Changing a minibinder against a Bacteroidota thioesterase

Target, a thioesterase from Bacteroidota: MSRVKIEEPVEYVFKASIKTRITDLNYGGHVGNDRIFAFMHDARVQFFRSLGYESELDFEGLGNIQTDAAISYKAEVFAHEDIEIAIGVKDINKYGCDFVYRFMKSDGSLAALGKTGIVFFDYEKRKIASIPQSFLDKIK

Starting binder: GDDSDVQYVFTLEFPPGMTAEEMLEVVKLVAERPVEKYDLSIEEVRRMLAQAASFFPGSPEYEEFLAFRDSLLERYAEKQARKAAS

Structure prediction before any mutation:
Amino acid sequence: MSRVKIEEPVEYVFKASIKTRITDLNYGGHVGNDRIFAFMHDARVQFFRSLGYESELDFEGLGNIQTDAAISYKAEVFAHEDIEIAIGVKDINKYGCDFVYRFMKSDGSLAALGKTGIVFFDYEKRKIASIPQSFLDKIK
Amino acid sequence: GDDSDVQYVFTLEFPPGMTAEEMLEVVKLVAERPVEKYDLSIEEVRRMLAQAASFFPGSPEYEEFLAFRDSLLERYAEKQARKAAS
């Protein structure tokens, strides 16, 4: 029985590519789970930059707090593979959302699904903030 | 389907200077969601709650956190019982 289910969004709103390196492998000869977290982080930063944000720490004067993460591994990934990472947004609520990450091999097979939960935070007021409308407008 | 090779991590961290009251407000909001949403193991729930408890040592808000924790664990147990019955 699955402990965590990562449901894919209706659409993905951003895509990035990476080429895996020999240094991404664990001692079992495939890309380790810690590298998948790093790939998600890198893709997320690229996504924010594509929307015009400098970093994940500055969203219209707000920051975001990552609340949790999940990874569902579907297939082993090896060195020197071209991987497409698509990002979609799910479970938008008053204070935040989930990002869903789809890792696709060049042959079209699914390598992994990832998810990160976030909430928006006002560091000046030290309070959870409403998800900015400008962010919502940019991800349509 | 669903996968046996799924990894879940509770990652919440706060910047310096947060008060216990401020942190508790956030913890209540963000800790309930994964328990309702995912089929977490009891070890994952206990680990998440232990991480959350570390934000409140020696504060009055610790008692409120414990009440929240007990309520969350009760809801988790009820969810597990319903699954076992179905």
């Amino acid at each position: 029985m699955s402990r965590v289910k990562i449901e894919e969004p209706v659409e993905y709103v951003f895509k990035a590519s990476i080429k895996t390196r020999i240094t991404d492998l664990n001692y079992g000869g495939h890309v380790g789970n810690d590298r998948i977290f790093a790939f998600m982080h890198d893709a997320r930063v690229q996504f924010f930059r594509s929307l015009g944000y400098e970093s994940e720490l500055d969203f219209e004067g707000l920051g975001n707090i990552q609340t949790d993460a999940a990874i569902s591994y579907k297939a082993e990934v090896f060195a020197h593979e071209d991987i497409e990472i698509a990002i979609g947004v799910k479970d938008i609520n008053k204070y935040g959302c989930d990002f869903v990450y789809r890792f696709m091999k060049s042959d079209g097979s699914l390598a992994a699904l990832g998810k990160t939960g976030i909430v928006f935070f006002d560091y000046e007021k030290r309070k959870i903030a409403s998800i900015p409308q400008s962010f919502l407008d940019k991800i349509k | 389907g669903d996968d046996s090779d799924v990894q879940y991590v509770f990652t919440l961290e706060f910047p310096p200077g947060m008060t216990a009251e401020e942190m508790l407000e956030v913890v209540k909001l963000v800790a309930e969601r994964p328990v309702e949403k995912y089929d977490l193991s009891i070890e994952e729930v206990r680990r998440m709650l232990a991480q959350a408890a570390s934000f409140f040592p020696g504060s009055p808000e610790y008692e409120e956190f414990l009440a929240f924790r007990d309520s969350l664990l009760e809801r988790y147990a009820e969810k597990q019982a319903r699954k076992a019955a179905s």

All structures and binding outcomes here are predicted by a computational model, not measured.

1. The binder's Leu12, in a loop, makes a backbone hydrogen bond with the target's Thr67. What does Leu12Met do? Prediction: the modelled interface is about as good as before. Met12 packs against that threonine instead, and swapping one flexible hydrophobic side chain for another seems to matter little. The starting binder remains the best design so far.

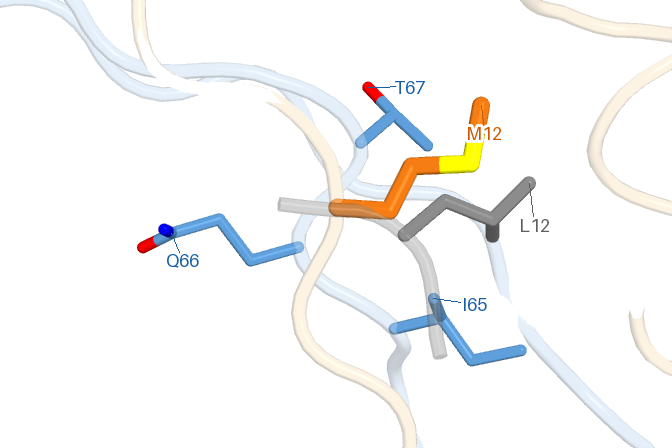
Leu12Met near the target's Ile65, Gln66 and Thr67, with the old side chain gray, the new one orange and target residues blue. Throughout, dashed lines are the polar contacts of just the one model drawn; the text goes by what most predictions agree on, which may be fewer bonds.

2. The binder's Met18 rests on the target's Phe121 and Arg126, while its helical Arg33 and Glu44 form salt bridges with the target's Asp98 and Arg3, respectively. How does Met18Asn/Arg33Met/Glu44Leu fare? Prediction: affinity holds roughly level. All three new side chains only graze the target, which suggests that neither salt bridge is essential, though new hydrogen bonds from binder Ser41 to target Ser2 may compensate. The mutant is set aside.

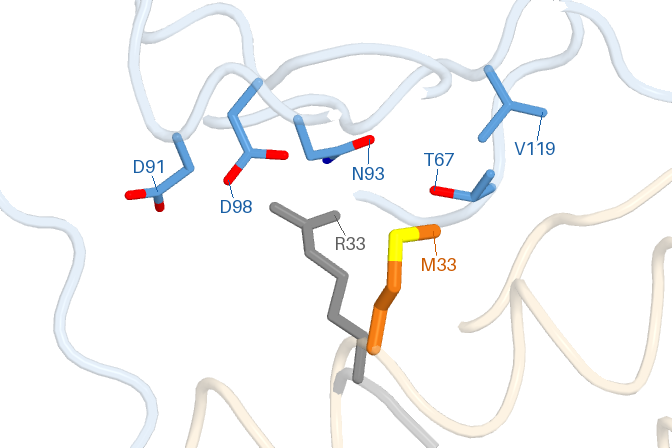
Arg33Met with the target's Asp91, Asn93, Asp98 and Val119.

3. Near the binder's N-terminus, Asp3 lies against the target's Lys74. What happens when Asp3Gly removes the side chain? Prediction: the modelled interface improves, and this mutant becomes the best design so far. Gly3 merely brushes the target's Arg3, and a few contacts disappear elsewhere, so contacts do not explain the gain. Glycine may let the loop settle more comfortably.

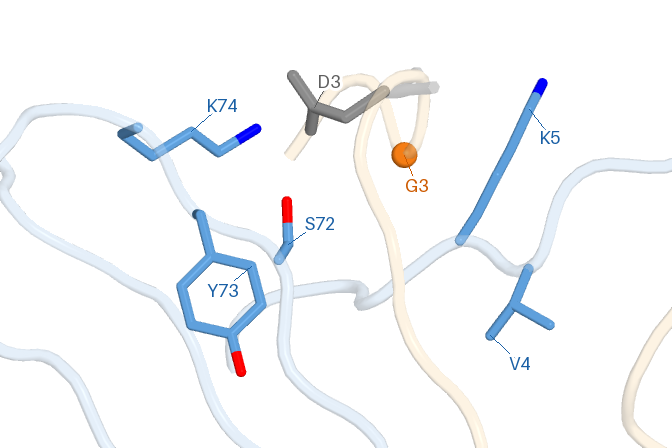
Asp3Gly near the target's Ser72, Tyr73 and Lys74.

4. Gln7, on the binder's strand, now packs on the target's Phe37 and hydrogen-bonds to its Tyr73 and Ile71 backbone. Binder Pro34 grazes target Asp68, and binder Tyr38 lies on target Val4 and Lys115. What follows from Gln7Asp/Pro34Tyr/Tyr38Ala? Prediction: binding is much weaker, and the changes are dropped. Asp7 keeps the backbone bond but trades the aromatic neighbours for target Asn33. Tyr34 adds little, and Ala38 hardly reaches the target. Lost packing at positions 7 and 38 is a plausible cause.

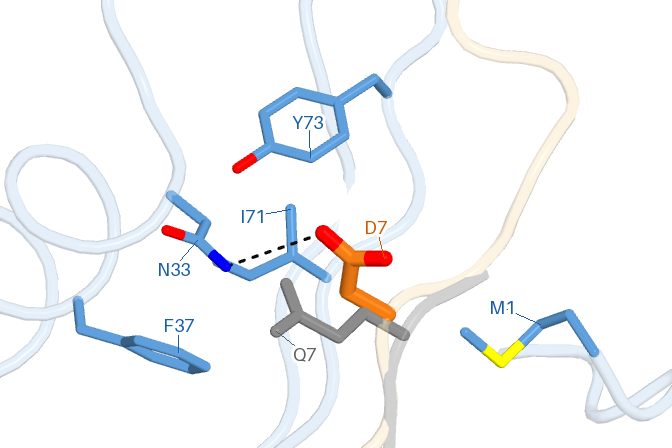
Gln7Asp with the target's Asn33, Phe37, Ile71 and Tyr73.

5. Like Gln7, the binder's Val9 touches the target's Phe37, and it pairs with the target's Ala69 backbone. Binder Glu22 forms a salt bridge with target Arg126. How does Gln7Leu/Val9Asp/Glu22Leu compare? Prediction: affinity falls sharply, so the mutant is discarded. Leu7 still packs on the phenylalanine, but Asp9 does not, and Leu22 trades the salt bridge for packing. A charge beside a hydrophobic surface and a lost charge pair could both contribute.

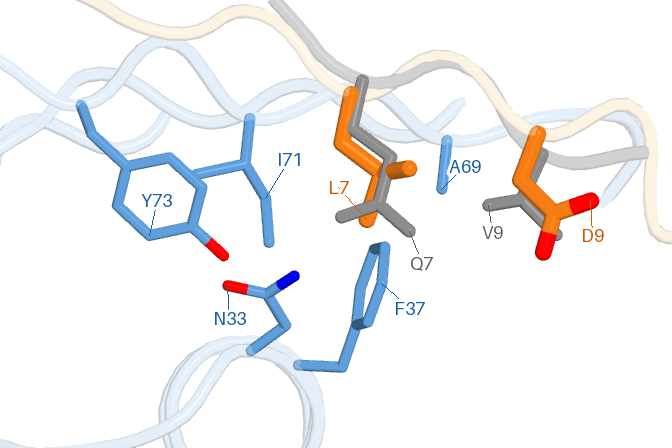
Gln7Leu and Val9Asp with the target's Phe37, Ala69 and Ile71.

6. The binder's loop residue Thr11 hydrogen-bonds along the target's Gln66 to Asp68. On the first helix, binder Leu29 packs on target Tyr95 and Ile128, and Pro34 is barely engaged. What does Thr11Asp/Leu29Phe/Pro34Leu bring? Prediction: the effect is positive, making this the best design so far. Asp11 keeps bonds to target Gln66 and Thr67, Phe29 sets a ring on the same hydrophobic pair, and Leu34 packs on target Asp68. Broader packing and relief from a helix-breaking proline may help, but no change is tested alone.

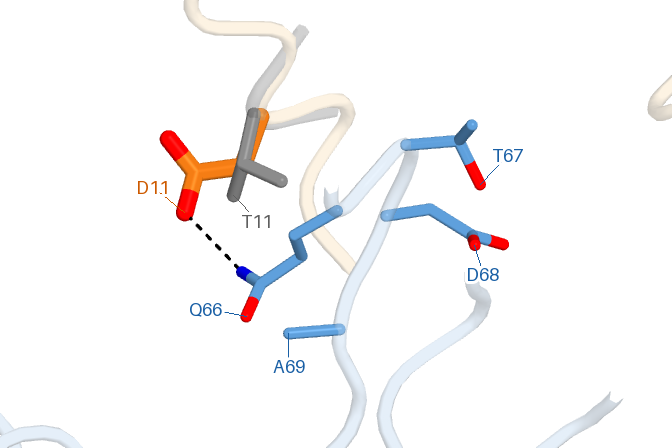
Thr11Asp beside the target's Gln66, Thr67 and Asp68.

7. Binder Asp5 touches target Met1, Gln7 now bonds to target Asn33 and Ile71, Phe29 covers target Tyr95 and Ile128, and Leu40 makes a backbone bond to target Arg3. What about Asp5Arg/Gln7His/Phe29Met/Leu40Met? Prediction: the modelled interface deteriorates badly, and nothing is kept. His7 preserves both bonds and Arg5 pairs with the target's Tyr73 backbone, but Met29 leaves target Tyr95 and Met40 has no lasting contact. Those losses, with others at target Ser2, may add up.

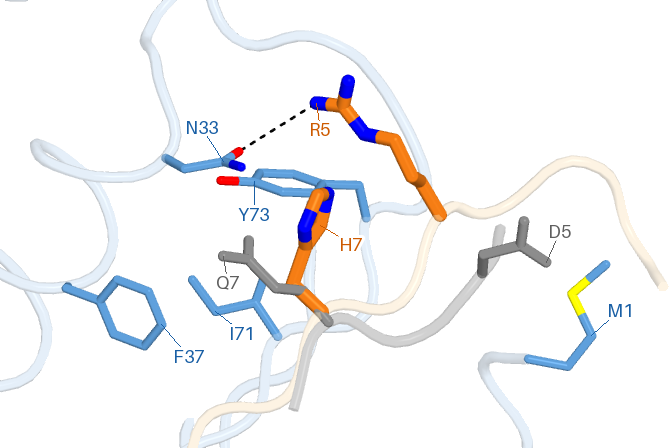
Gln7His and Asp5Arg with the target's Met1, Asn33, Ile71 and Tyr73.

8. The binder's Gly3 and Ser41 only skim the target's Lys74 and Arg3, while Asp11 bonds to target Gln66 and Thr67, and Glu44 to target Ser2. Does Gly3Met/Asp11Asn/Ser41Tyr/Glu44Gln make a difference? Prediction: binding stays much the same, and the changes are not adopted. Met3 packs on target Tyr73, Tyr41 on target Met1 and Arg3, and Asn11 keeps the backbone pairing, while Gln44 loses its hydrogen bond. Gains and losses may cancel, and position 11 does not appear to need a charge.

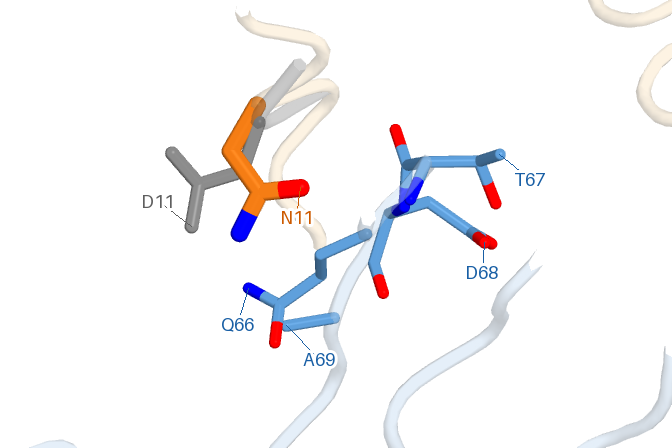
Asp11Asn beside the target's Gln66, Thr67 and Asp68.

9. Binder Phe10 lightly touches target Thr67 and Asp68, while Asp5, Glu22 and Glu44 meet target Met1, Arg126 and Ser2, respectively. Where does Asp5Met/Phe10Arg/Glu22Asn/Glu44Trp lead? Prediction: the effect is strongly negative, and the mutant is rejected. The binder shifts, with Met5 replacing Gln7 opposite the target's Ile71. Arg10 finds no stable partner, Asn22 cannot form the salt bridge, and Trp44 scarcely touches the target. The displaced strand and lost charge pair are both possible causes.

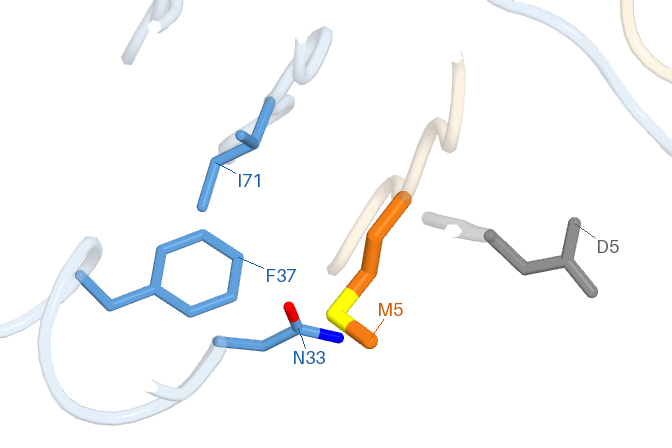
Asp5Met with the target's Asn33, Phe37 and Ile71, the old binder overlaid on the new pose.

10. Ser4, in the binder's N-terminal loop, has no consistent contact with the target. What does the longer side chain of Ser4Gln do? Prediction: affinity is essentially unchanged, so Ser4 stays. Gln4 reaches the target's Lys5, Ile6 and Ser72 and hydrogen-bonds to the Ile6 backbone. Polar contacts on a flexible tail may gain little over contact with water.

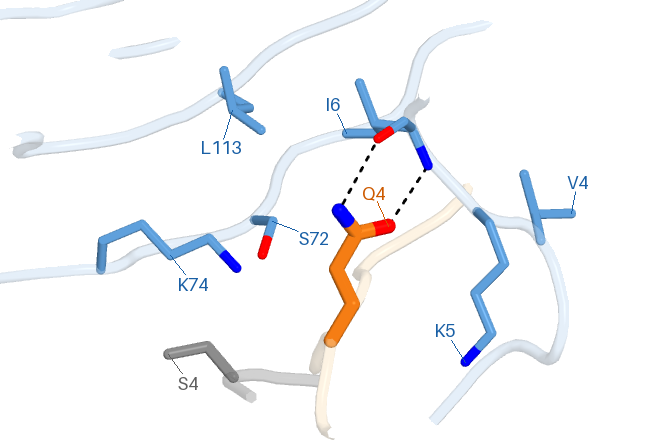
Ser4Gln with the target's Lys5, Ile6 and Ser72, the old binder overlaid on the new pose.

11. Beside Phe29 and its hydrophobic partners, the binder's Arg33 bonds to the target's Asn93 and packs on its Val119. Binder Asp39 forms a salt bridge with target Arg3. How does Phe29Ser/Arg33Met/Asp39Trp fare? Prediction: binding is weaker, and the best design so far stands. Ser29 reaches only target Ile128, Met33 moves onto target Tyr95 and Ile128, and Trp39 loses the salt bridge. Since Arg33Met was tolerated in mutant 2, the lost ring or lost charge is the likelier cause.

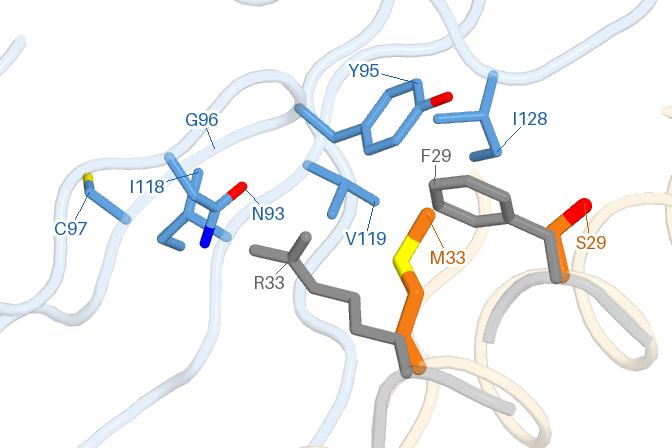
Arg33Met and Phe29Ser with the target's Asn93, Tyr95, Val119 and Ile128.

12. On the binder's strand, Gln7 bonds to target Asn33 and Ile71, and Val9 packs on target Phe37 and Ala69. Binder Met18 lies on target Phe121, and Glu22 pairs with target Arg126. What results from Gln7Ile/Val9Ala/Met18Leu/Glu22Asp? Prediction: affinity rises, and this mutant is now the best design so far. Ile7 and Ala9 retain the backbone pairing, with Ile7 packing on target Tyr73. Leu18 touches target Phe121 and Tyr123, and Asp22 keeps the salt bridge while meeting Phe121. Closer packing on aromatic residues may explain the gain, though the credit cannot be divided.

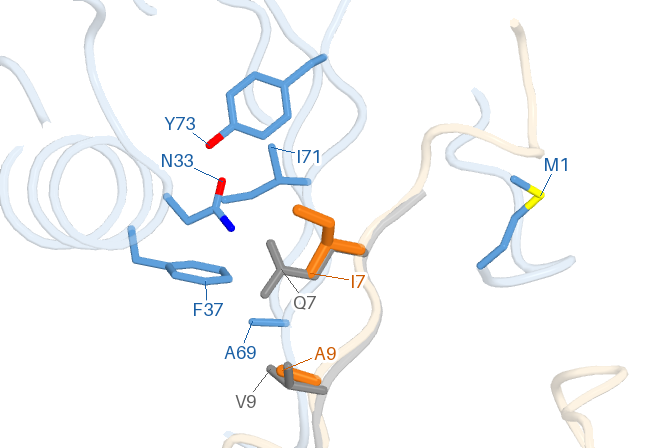
Gln7Ile and Val9Ala with the target's Phe37, Ala69, Ile71 and Tyr73.

13. Binder Leu12 skims the target's Ile65 to Thr67, Phe29 sits on target Tyr95 and Ile128, and Arg33 and Glu44 bond to target Asn93 and Ser2. What is the effect of Leu12Phe/Phe29Tyr/Arg33His/Glu44Gln? Prediction: the modelled interface deteriorates, so these changes are left behind. Phe12 packs on target Thr67 and Tyr29 keeps both partners, but His33 and Gln44 lose their hydrogen bonds. Other mutants tolerate losses at 33 and 44, so the added hydroxyl at 29 may share the blame.

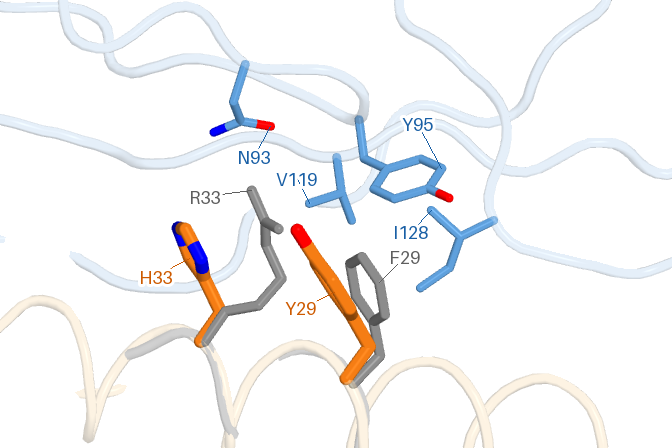
Phe29Tyr and Arg33His with the target's Asn93, Tyr95, Val119 and Ile128.

14. Ser86 is the binder's C-terminal residue and makes no regular contact with the target. Does Ser86Gln matter? Prediction: the effect is neutral, and the serine is retained. Gln86 is equally out of reach, as expected for a polar swap away from the interface.

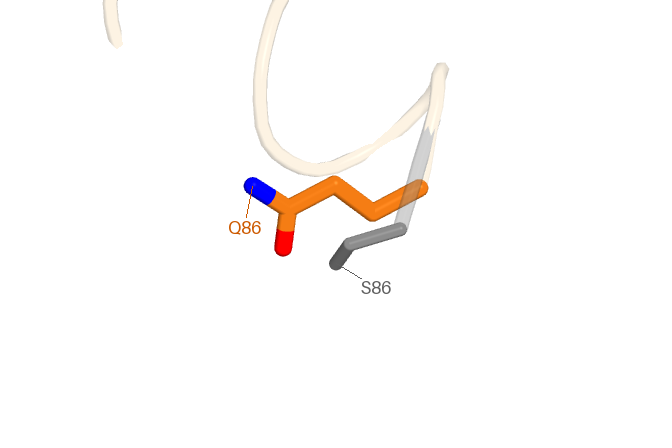
Ser86Gln, with no target residue close enough to draw.

15. The binder's loop residue Leu18 packs against the target's Phe121 and Tyr123. What happens with an aromatic ring there, in Leu18Tyr? Prediction: affinity drops steeply, and Leu18 stays. Tyr18 keeps target Phe121 but exchanges Tyr123 for Arg126. The whole binder shifts, and its Ile7 loses the pairing with target Ile71. Methionine, asparagine and leucine are all accommodated here, so the rigid ring is probably too bulky.

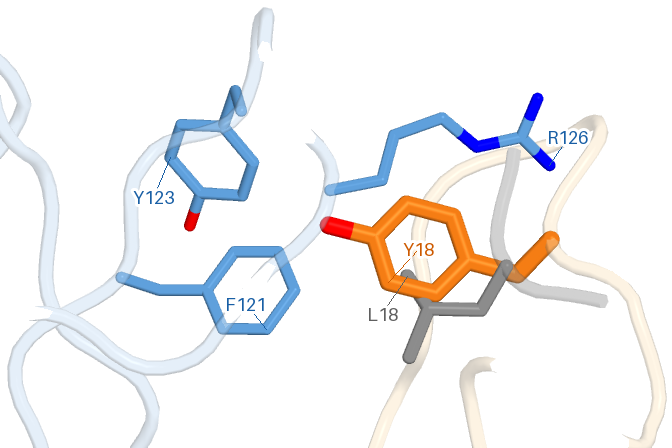
Leu18Tyr with the target's Phe121, Tyr123 and Arg126, the old binder overlaid on the new pose.

16. Binder Val6 touches target Val4 and Ser72, Pro15 lies along target Gly63 to Ile65, and the helical Val26 nestles among target Ile65, Phe121 and Ile128. How does Val6Ile/Pro15Trp/Val26Leu compare? Prediction: the effect is negative, and the mutant is not carried forward. The pose moves, with Ile6 taking over the pairing with target Ile71. Trp15 lands on target Thr67, and Leu26 on target Val119 and Ile128. The larger side chains may not fit the original sites.

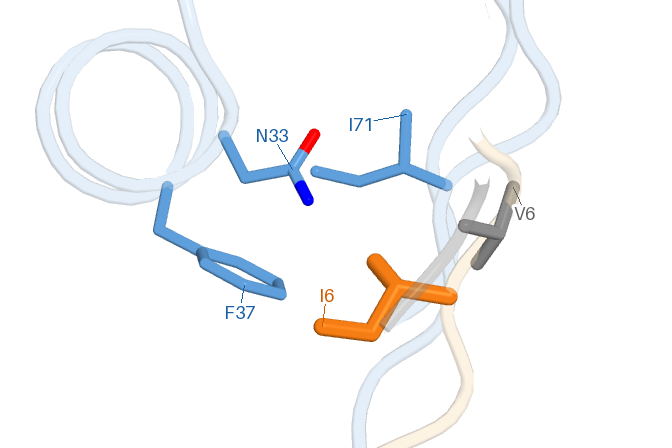
Val6Ile with the target's Asn33, Phe37 and Ile71, the old binder overlaid on the new pose.

17. Val26Thr replaces a methyl group with a hydroxyl where the binder meets the target's Ile65, Phe121 and Ile128. What follows? Prediction: binding weakens, so the valine is kept. Thr26 hydrogen-bonds to the target's Ile128 backbone but loses its Ile65. With size nearly constant, the likely cost is placing a polar group in a hydrophobic patch, which the new bond does not repay.

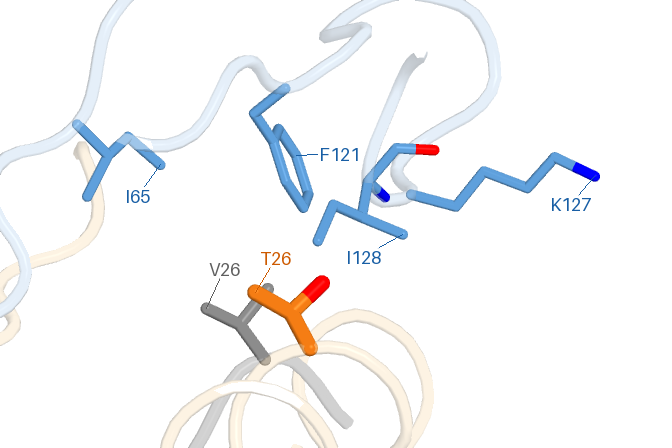
Val26Thr with the target's Ile65, Phe121 and Ile128.

18. The binder's Tyr8 packs on target Val4 and hydrogen-bonds to target Asp68. Leu12 skims target Ile65 to Thr67, while Arg33 and Glu44 bond to target Asn93 and Ser2. What does Tyr8Phe/Leu12Ala/Arg33Tyr/Glu44Gly do? Prediction: the modelled interface is neither clearly better nor worse, and the changes are not kept. The binder shifts so that Phe8 meets target Phe37 and Ala69. Ala12 touches target Gln66, Tyr33 keeps the bond and packs on target Thr67 and Val119, and Gly44 contributes little. The new packing may offset the lost contacts of Ile7.

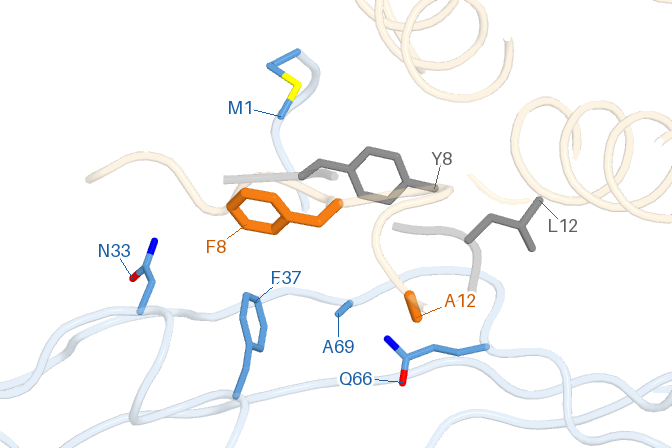
Tyr8Phe and Leu12Ala with the target's Phe37, Gln66 and Ala69, the old binder overlaid on the new pose.

The best design overall is mutant 12, which carries Asp3Gly/Gln7Ile/Val9Ala/Thr11Asp/Met18Leu/Glu22Asp/Leu29Phe/Pro34Leu. Its predicted binding is much stronger than the starting binder's, and its interface is modelled with confidence.

Final binder: GDGSDVIYAFDLEFPPGLTAEDMLEVVKFVAERLVEKYDLSIEEVRRMLAQAASFFPGSPEYEEFLAFRDSLLERYAEKQARKAAS

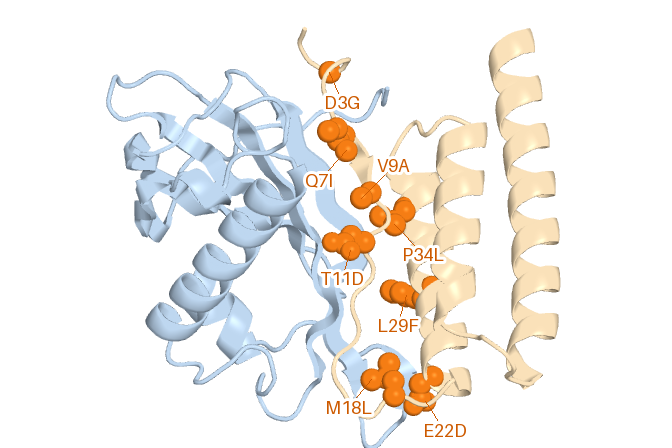
The final complex, with the target pale blue, the binder pale orange and side chains that differ from the start as orange spheres.

The predictions favor a binder strand that pairs with the target's Ala69 and Ile71 backbone, with uncharged Ile7 and Ala9, and Tyr8 reaching target Val4 and Asp68. They also favor well-sized hydrophobic side chains over the target's Ile65, Tyr95, Phe121, Tyr123 and Ile128: leucine at binder position 18, valine at 26 and phenylalanine at 29. An acidic residue at 22 complements target Arg126, and glycine is preferred to aspartate at 3. Binder positions 4, 12, 33, 44 and 86 appear more forgiving.

The clearest things to avoid, each predicted from a single change, are a bulky tyrosine at 18 and a polar threonine at 26. Aspartate at 7 or 9, loss of the acid at 22 and replacement of Phe29 also accompany weaker predicted binding, though always alongside other changes.